# Designing a minibinder against a TF-B3 domain

The target is a TF-B3 domain-containing protein from Malpighiales.

Target sequence: MEQHLFTKLLSQTDTSHRLTIPVANLGDFDIPSGQHAINIEATDTTEQQWTFTLSIRRNNNPNPRPVFNGQWIRFVREKGLRAGDRIVFSRQQTEGDGVQYRIRAEREIFNIWVNVQ

Starting minibinder: MKERIRIAREFIERLLREYRENPGEGYDDKLSMMLIALDRIMNALYDEFPDKAEEFQKIDKEIERVLDESALNLEEVADLILEAFDKIEEILSQ

Backbone model:
């Protein structure tokens, strides 16, 4: 079944450079020992695939700052996202013991969050 | 390490040159590649020079502060990275 991982209200710089991700959610991604980045394949609500690069500094900093690079800014541009919009990121068990990540972009209109396709 | 930084610098400068020749072509991809190149250099520095980690962390924190506080364009991101490489090379020369 689908498991919620995080919701992020987008800042201006999230839509300009890269998405910063809450550190509490880093453990939901399986970064192999000795690596600093992995590619995350996510499917949006139109069934389009996106490759985000999740990266982190391994510098013994107690407050690491994981980010999505890769196709994140292209996703922002193609969906027309802006500061104040949000994303909902989730994980879904797929057939054959695979894991599928899903991303949904939302905008608040008259106090209701609506999908941005 | 100095050779890796030289290669990364040339890569950033090439992406800048391509941007200036065709500003609308591949903007989002170039921005992403610049930031990934920075990530790779910084992590290589932490791996190779753990005794200098605090000096590199100061550079890292300033970069992240600027990227969190200002919506930079591609040239401004490139300049931020190239300035960071200058500071890193100064540290490595000590």

Nothing here is measured in an experiment: the structures and the effects on binding are all computational predictions.

## The helices and the loop after helix 3

What does E to D at position 64, in the binder's helix 3, do to the starting design?

Prediction: The mutation is tolerated, with no clear gain or loss. E64 packs against the target's R65 and forms a salt bridge with it. The shorter D64 does the same and also pairs with the target's R18, so either acid seems to suit these arginines. The starting design remains the current lead.

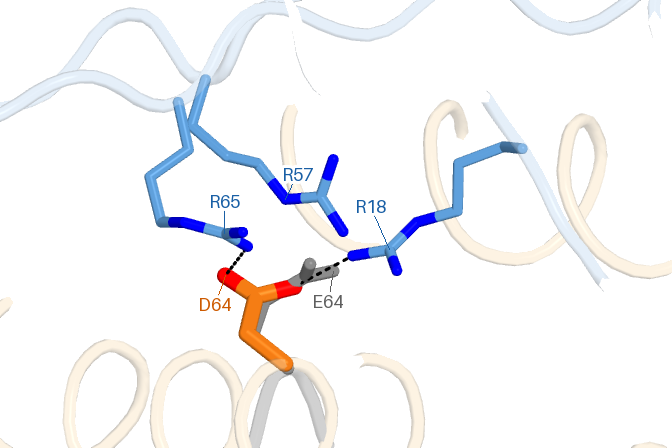
E to D at position 64 near target R18, R57 and R65, with the old side chain in gray, the new one in orange and target residues in blue. The close-ups each come from a single predicted structure, whose polar contacts are dashed; only those that persist from model to model count as bonds in the text.

How does D to S at position 28, early in helix 2, compare?

Prediction: It is expected to help, and the variant becomes the current lead. D28 lies against the target's I73, R74 and R77, with a salt bridge to R77. S28 keeps only the packing on I73 and R74, while the binder's Y27 now rests on R77. A small side chain may fit this target helix well enough to outweigh the lost charge pair.

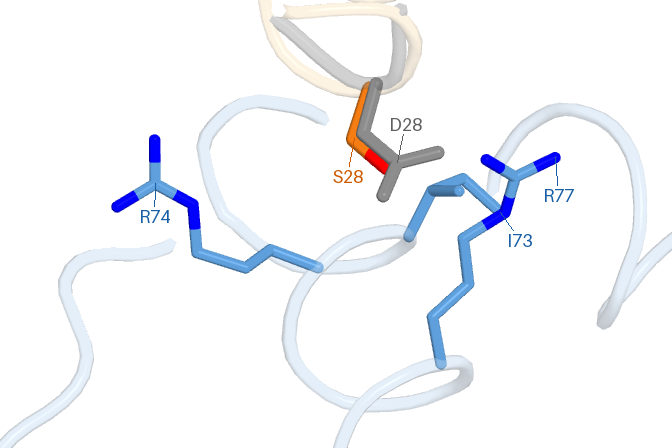
D to S at position 28, with target I73, R74 and R77.

What about L to I at position 72, in the loop after helix 3?

Prediction: The variant scores level with the current lead and is not kept. Both residues pack on the target's H17 and hydrogen-bond to it through their backbone, as one might expect of similar aliphatic side chains. The binder's L31 also reaches H17, with no evident benefit.

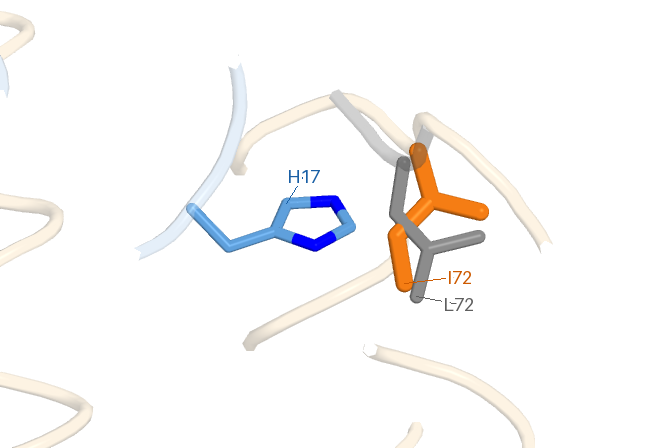
L to I at position 72, beside target H17.

What happens with S to A at position 28, S to D at position 32 and A to V at position 71 together?

Prediction: This is expected to be a stronger binder, and all three mutations enter the current lead. Each retains its old partners: A28 packs on the target's I73 and R74, D32 sits against target G70 and hydrogen-bonds to its backbone, and V71 touches target Q12. Around the target's H17, binder L31 gains contact, L35 loses it, and S70 gives up a backbone hydrogen bond. The step cannot tell us which mutation deserves the credit.

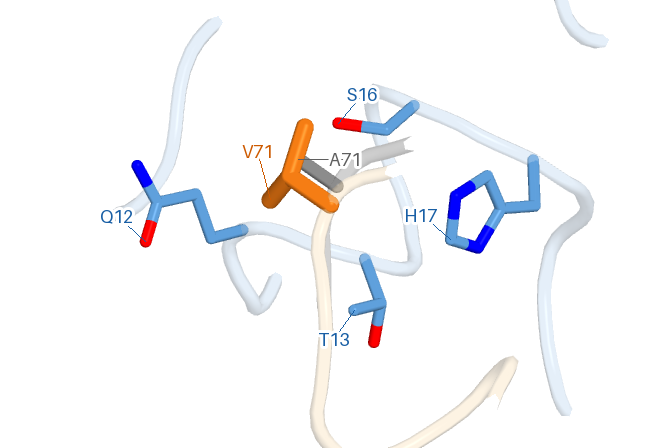
A to V at position 71, with target Q12, T13, S16 and H17.

## The surface around the target's R57

How does helix 2 respond to L to T at position 31, M to R at position 42 and Y to E at position 46?

Prediction: A large loss follows, and the set is discarded. In the current lead, L31 covers the target's H17 and I73, M42 lies along its R57, and Y46 meets its N59. The variant has no reliably modelled binding position. Removing hydrophobic surface or placing an arginine beside target R57 could each contribute.

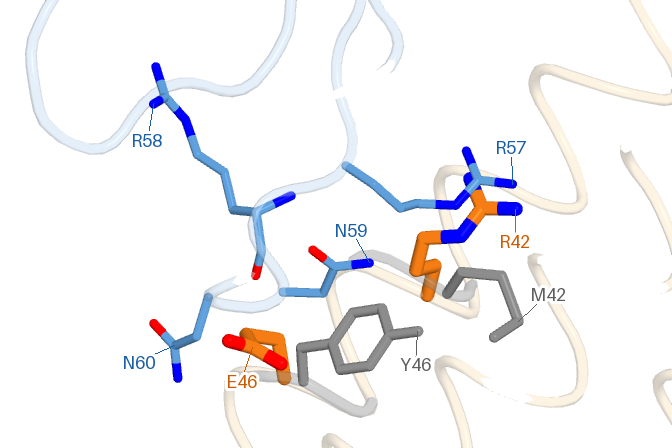
Y to E at position 46 and M to R at position 42, overlaid on the earlier pose, with target R57, R58, N59 and N60.

What comes of combining Q to E at position 57, V to I at position 66, S to T at position 70 and I to A at position 88?

Prediction: The combination is advantageous and carries forward as the current lead. The binder's E57 still packs on target N59 but lacks the hydrogen bond that Q57 makes to that residue's backbone. Binder position 70 only grazes target T13 and H17 before and after, and positions 66 and 88 have no lasting contact with the target. Binder L35 newly touches target R18, but the contacts offer no clear explanation for the gain.

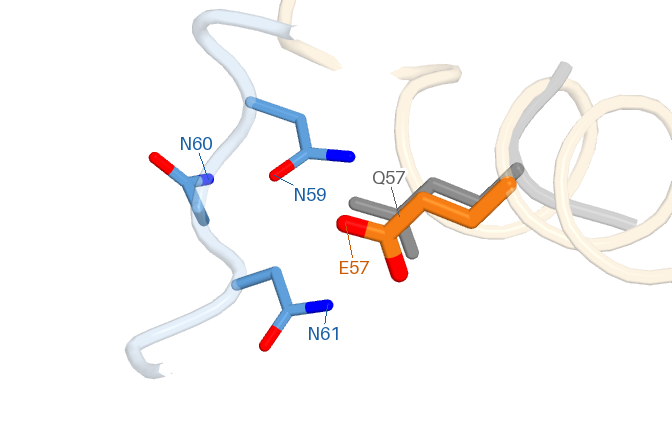
Q to E at position 57, with target N59, N60 and N61.

What is the effect of D to Y at position 60, in helix 3?

Prediction: It is expected to hurt badly, so D60 stays. The aspartate packs against the target's R57 and forms a salt bridge with it, whereas the tyrosine variant cannot be placed on the target with confidence. Losing the negative charge is a plausible cause, and the ring's bulk may add to it.

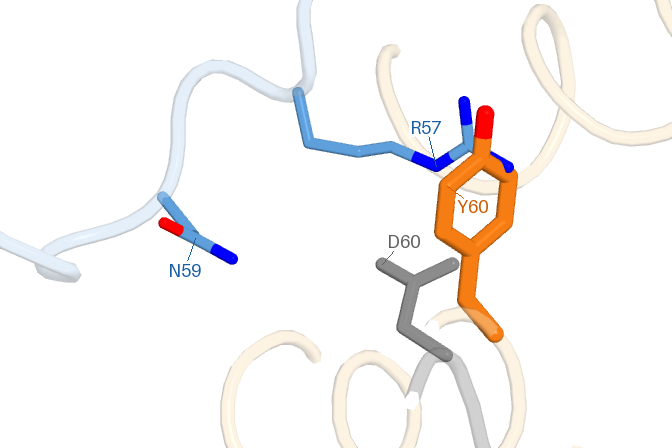
D to Y at position 60, overlaid on the earlier pose, with target R57 and N59.

One helical turn along, how does E to R at position 64 fare?

Prediction: The variant scores far below the current lead and is dropped. By this step, E64 forms salt bridges with the target's R18, R57 and R65. With arginine in its place, no convincing complex emerges, probably because a long, positive side chain is repelled by that positive cluster.

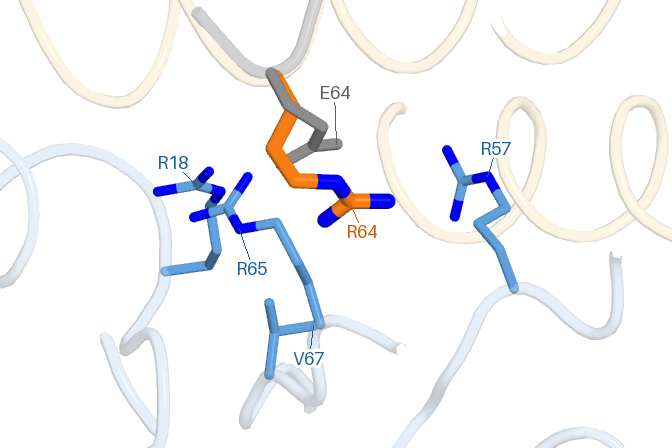
E to R at position 64, overlaid on the earlier pose, with target R18, R57, R65 and V67.

## The flanks of the site: target G70, H17 and N59

What does D to E at position 32 change?

Prediction: This is expected to be a weaker binder, and D32 is retained. E32 still touches the target's G70 but trades the hydrogen bond to its backbone for a salt bridge with target R74. Farther off, binder E57 gains a salt bridge with target R58, while binder L35, N43 and Y46 lose their respective contacts with target R18, the I56 backbone and N59. The longer side chain may shift helix 2, at a cost the new charge pairs do not repay.

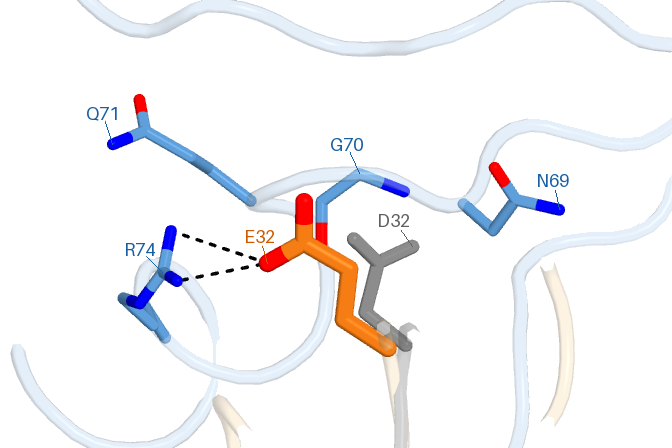
D to E at position 32, with target N69, G70, Q71 and R74.

Back in the loop, how does L to F at position 72 compare?

Prediction: It is a loss, and the current lead keeps L72. The backbone hydrogen bond to the target's H17 survives, but the side-chain packing disappears. Since isoleucine preserves that packing, the larger, flat ring is probably a poorer shape for this spot.

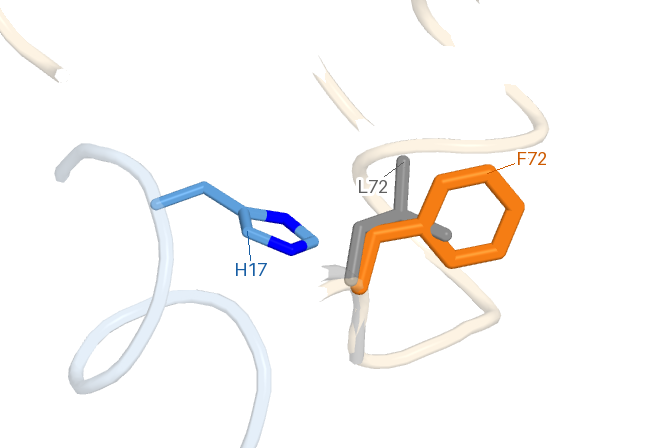
L to F at position 72, beside target H17.

What follows from E to K at position 57 of the binder?

Prediction: The charge reversal makes little difference and is not adopted. Like E57, K57 packs on the target's N59, and it adds a hydrogen bond to that residue's backbone. With opposite charges faring alike, this position seems to depend little on charge.

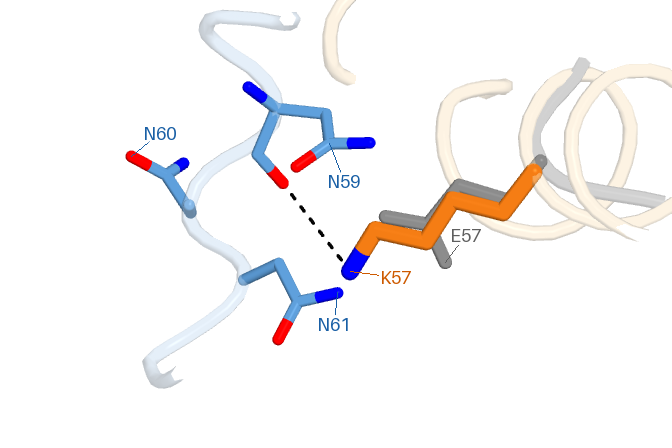
E to K at position 57, with target N59, N60 and N61.

## Helix 3 and the target's arginines

How does E to Q at position 64 turn out?

Prediction: The mutation is tolerated but brings no gain, so E64 stays. In place of salt bridges to the target's R18, R57 and R65, Q64 hydrogen-bonds to R18 and packs on R65. The binder's D39 also gains packing on target R57 and a hydrogen bond to target N69, which may compensate. A neutral hydrogen-bond acceptor appears to be enough here.

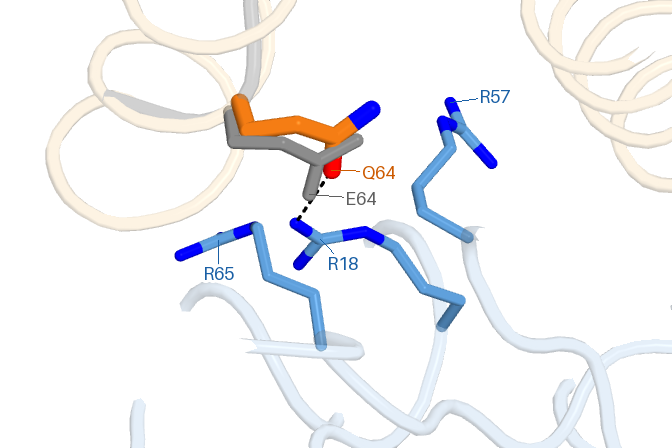
E to Q at position 64, with target R18, R57 and R65.

And what of D to T at position 60?

Prediction: It is severely damaging and is set aside. Threonine cannot reproduce the salt bridge between D60 and the target's R57, and the variant has no dependable binding geometry. Because a small replacement fares as poorly as tyrosine, the missing carboxylate is a likelier explanation than crowding.

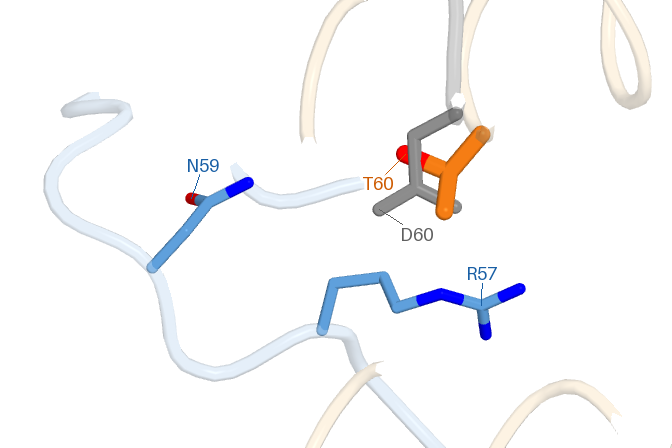
D to T at position 60, overlaid on the earlier pose, with target R57 and N59.

## Across the binding face

What results from D to H at position 32, D to Q at position 47, A to T at position 53 and L to N at position 67?

Prediction: The variant scores far below the current lead, and none of the mutations is kept. In the lead, D32 hydrogen-bonds to the backbone of target G70, and L67 packs on target H17 and bonds to it through its own backbone. D47 and A53 merely brush target H36 and N60, respectively. The new complex is too uncertain to read, so positions 32 and 67 are only suspects, on the strength of their closer contacts.

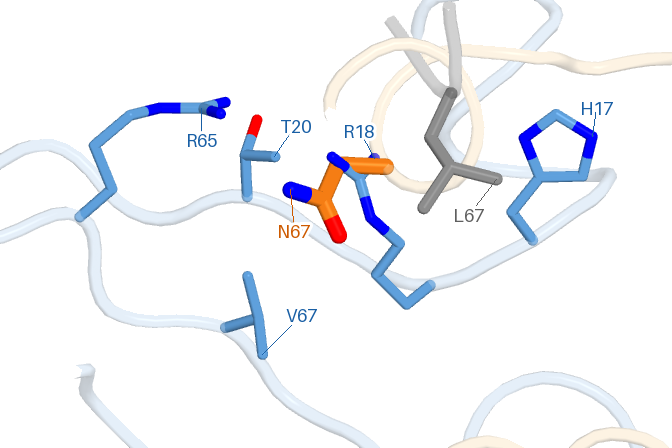
L to N at position 67, overlaid on the earlier pose, with target H17, R18, T20, R65 and V67.

How does helix 2 take L to G at position 38, N to H at position 43, Y to E at position 46 and D to V at position 47?

Prediction: Together they are expected to hurt greatly, leaving the current lead unchanged. N43 normally packs on the target's H36 and R57 and hydrogen-bonds to the backbone of its I56 and R58, while Y46 covers target R57 and N59. L38 and D47 make only glancing contact. No trustworthy arrangement is found for the variant. Histidine may not match the amide's geometry, glutamate removes an aromatic surface, and glycine can destabilize a helix, but these effects cannot be separated.

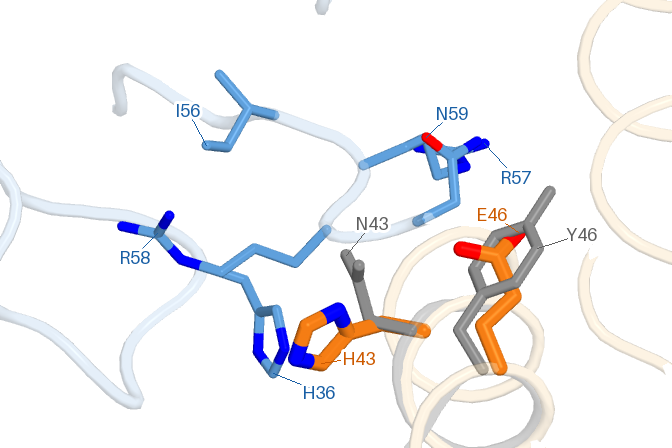
N to H at position 43 and Y to E at position 46, overlaid on the earlier pose, with target H36, I56, R57, R58 and N59.

What about D to L at position 32, D to Q at position 39 and D to L at position 68?

Prediction: The loss is large, and all three aspartates stay. Besides the bond from D32 to target G70, the current lead has salt bridges from D39 to target R57 and from D68 to target R18 and R65. D68's backbone also hydrogen-bonds to target T13. The variant finds no well-defined position, plausibly because so much negative charge is withdrawn from an arginine-rich surface.

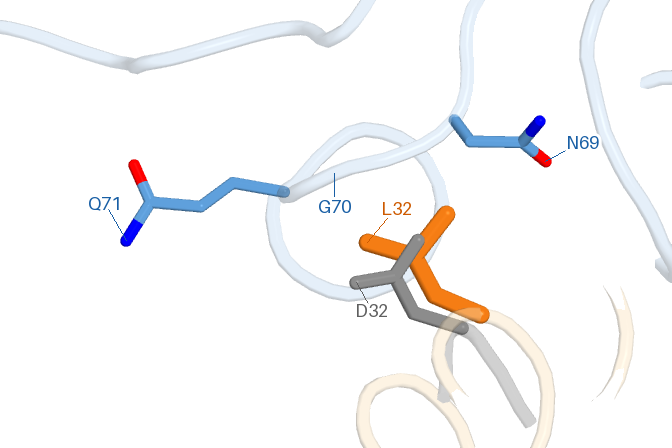
D to L at position 32, overlaid on the earlier pose, with target N69, G70 and Q71.

How do D to N at position 32, A to L at position 53 and L to N at position 72 work together?

Prediction: This is expected to be a much weaker binder and is not carried forward. Its placement is uncertain, so only the old contacts can guide us: D32 bonds to target G70, A53 skims target N60, and L72 packs on target H17. Replacing that leucine with a polar residue may be costly, though either of the other mutations could share the blame.

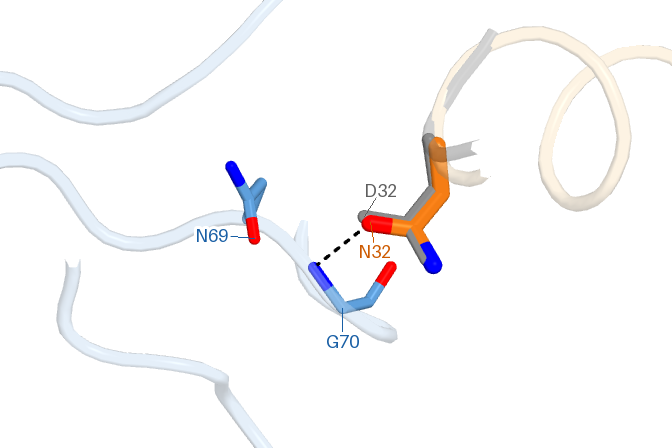
D to N at position 32, with target N69 and G70.

## The complex as a whole

The best design is the current lead, which scores far above the start and has a confidently predicted interface. It differs from the start by D to A at position 28 (by way of S), S to D at 32, Q to E at 57, V to I at 66, S to T at 70, A to V at 71 and I to A at 88.

Final sequence: MKERIRIAREFIERLLREYRENPGEGYADKLDMMLIALDRIMNALYDEFPDKAEEFEKIDKEIERILDETVLNLEEVADLILEAFDKAEEILSQ

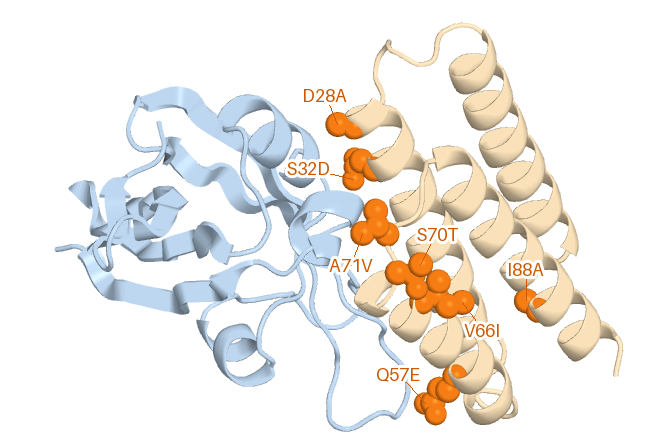
The whole final complex, with the target in pale blue, the binder in pale orange and the side chains that differ from the start as orange spheres.

## What this target wants from a binder

The predictions favor an acidic face opposite the target's R18, R57 and R65, supplied by the binder's D39, D60, E64 and D68. The case is clearest for aspartate at position 60. Position 64 accepts E, D or Q, while D39 and D68 are supported by their contacts and by a combined replacement.

Near the target's I73, R74 and G70, the predictions favor small side chains: S or A at binder position 28 and a short hydrogen-bonding residue such as D at 32. Alongside, binder D29 pairs with target R74 and Y27 packs on target R77.

Aliphatic residues suit the target's H17, with L or I at binder position 72 and leucines at 31 and 67. At the other end, binder N43 bonds to the target's backbone while M42 and Y46 cover target R57. Apart from position 72, these residues are changed only in groups, so their individual importance is less certain. Binder position 57 accepts either charge.

The predictions argue against Y or T at binder position 60, R at 64, E at 32 and F at 72, and against stripping several acids or packing residues at once. An added salt bridge does not by itself predict stronger binding to this target.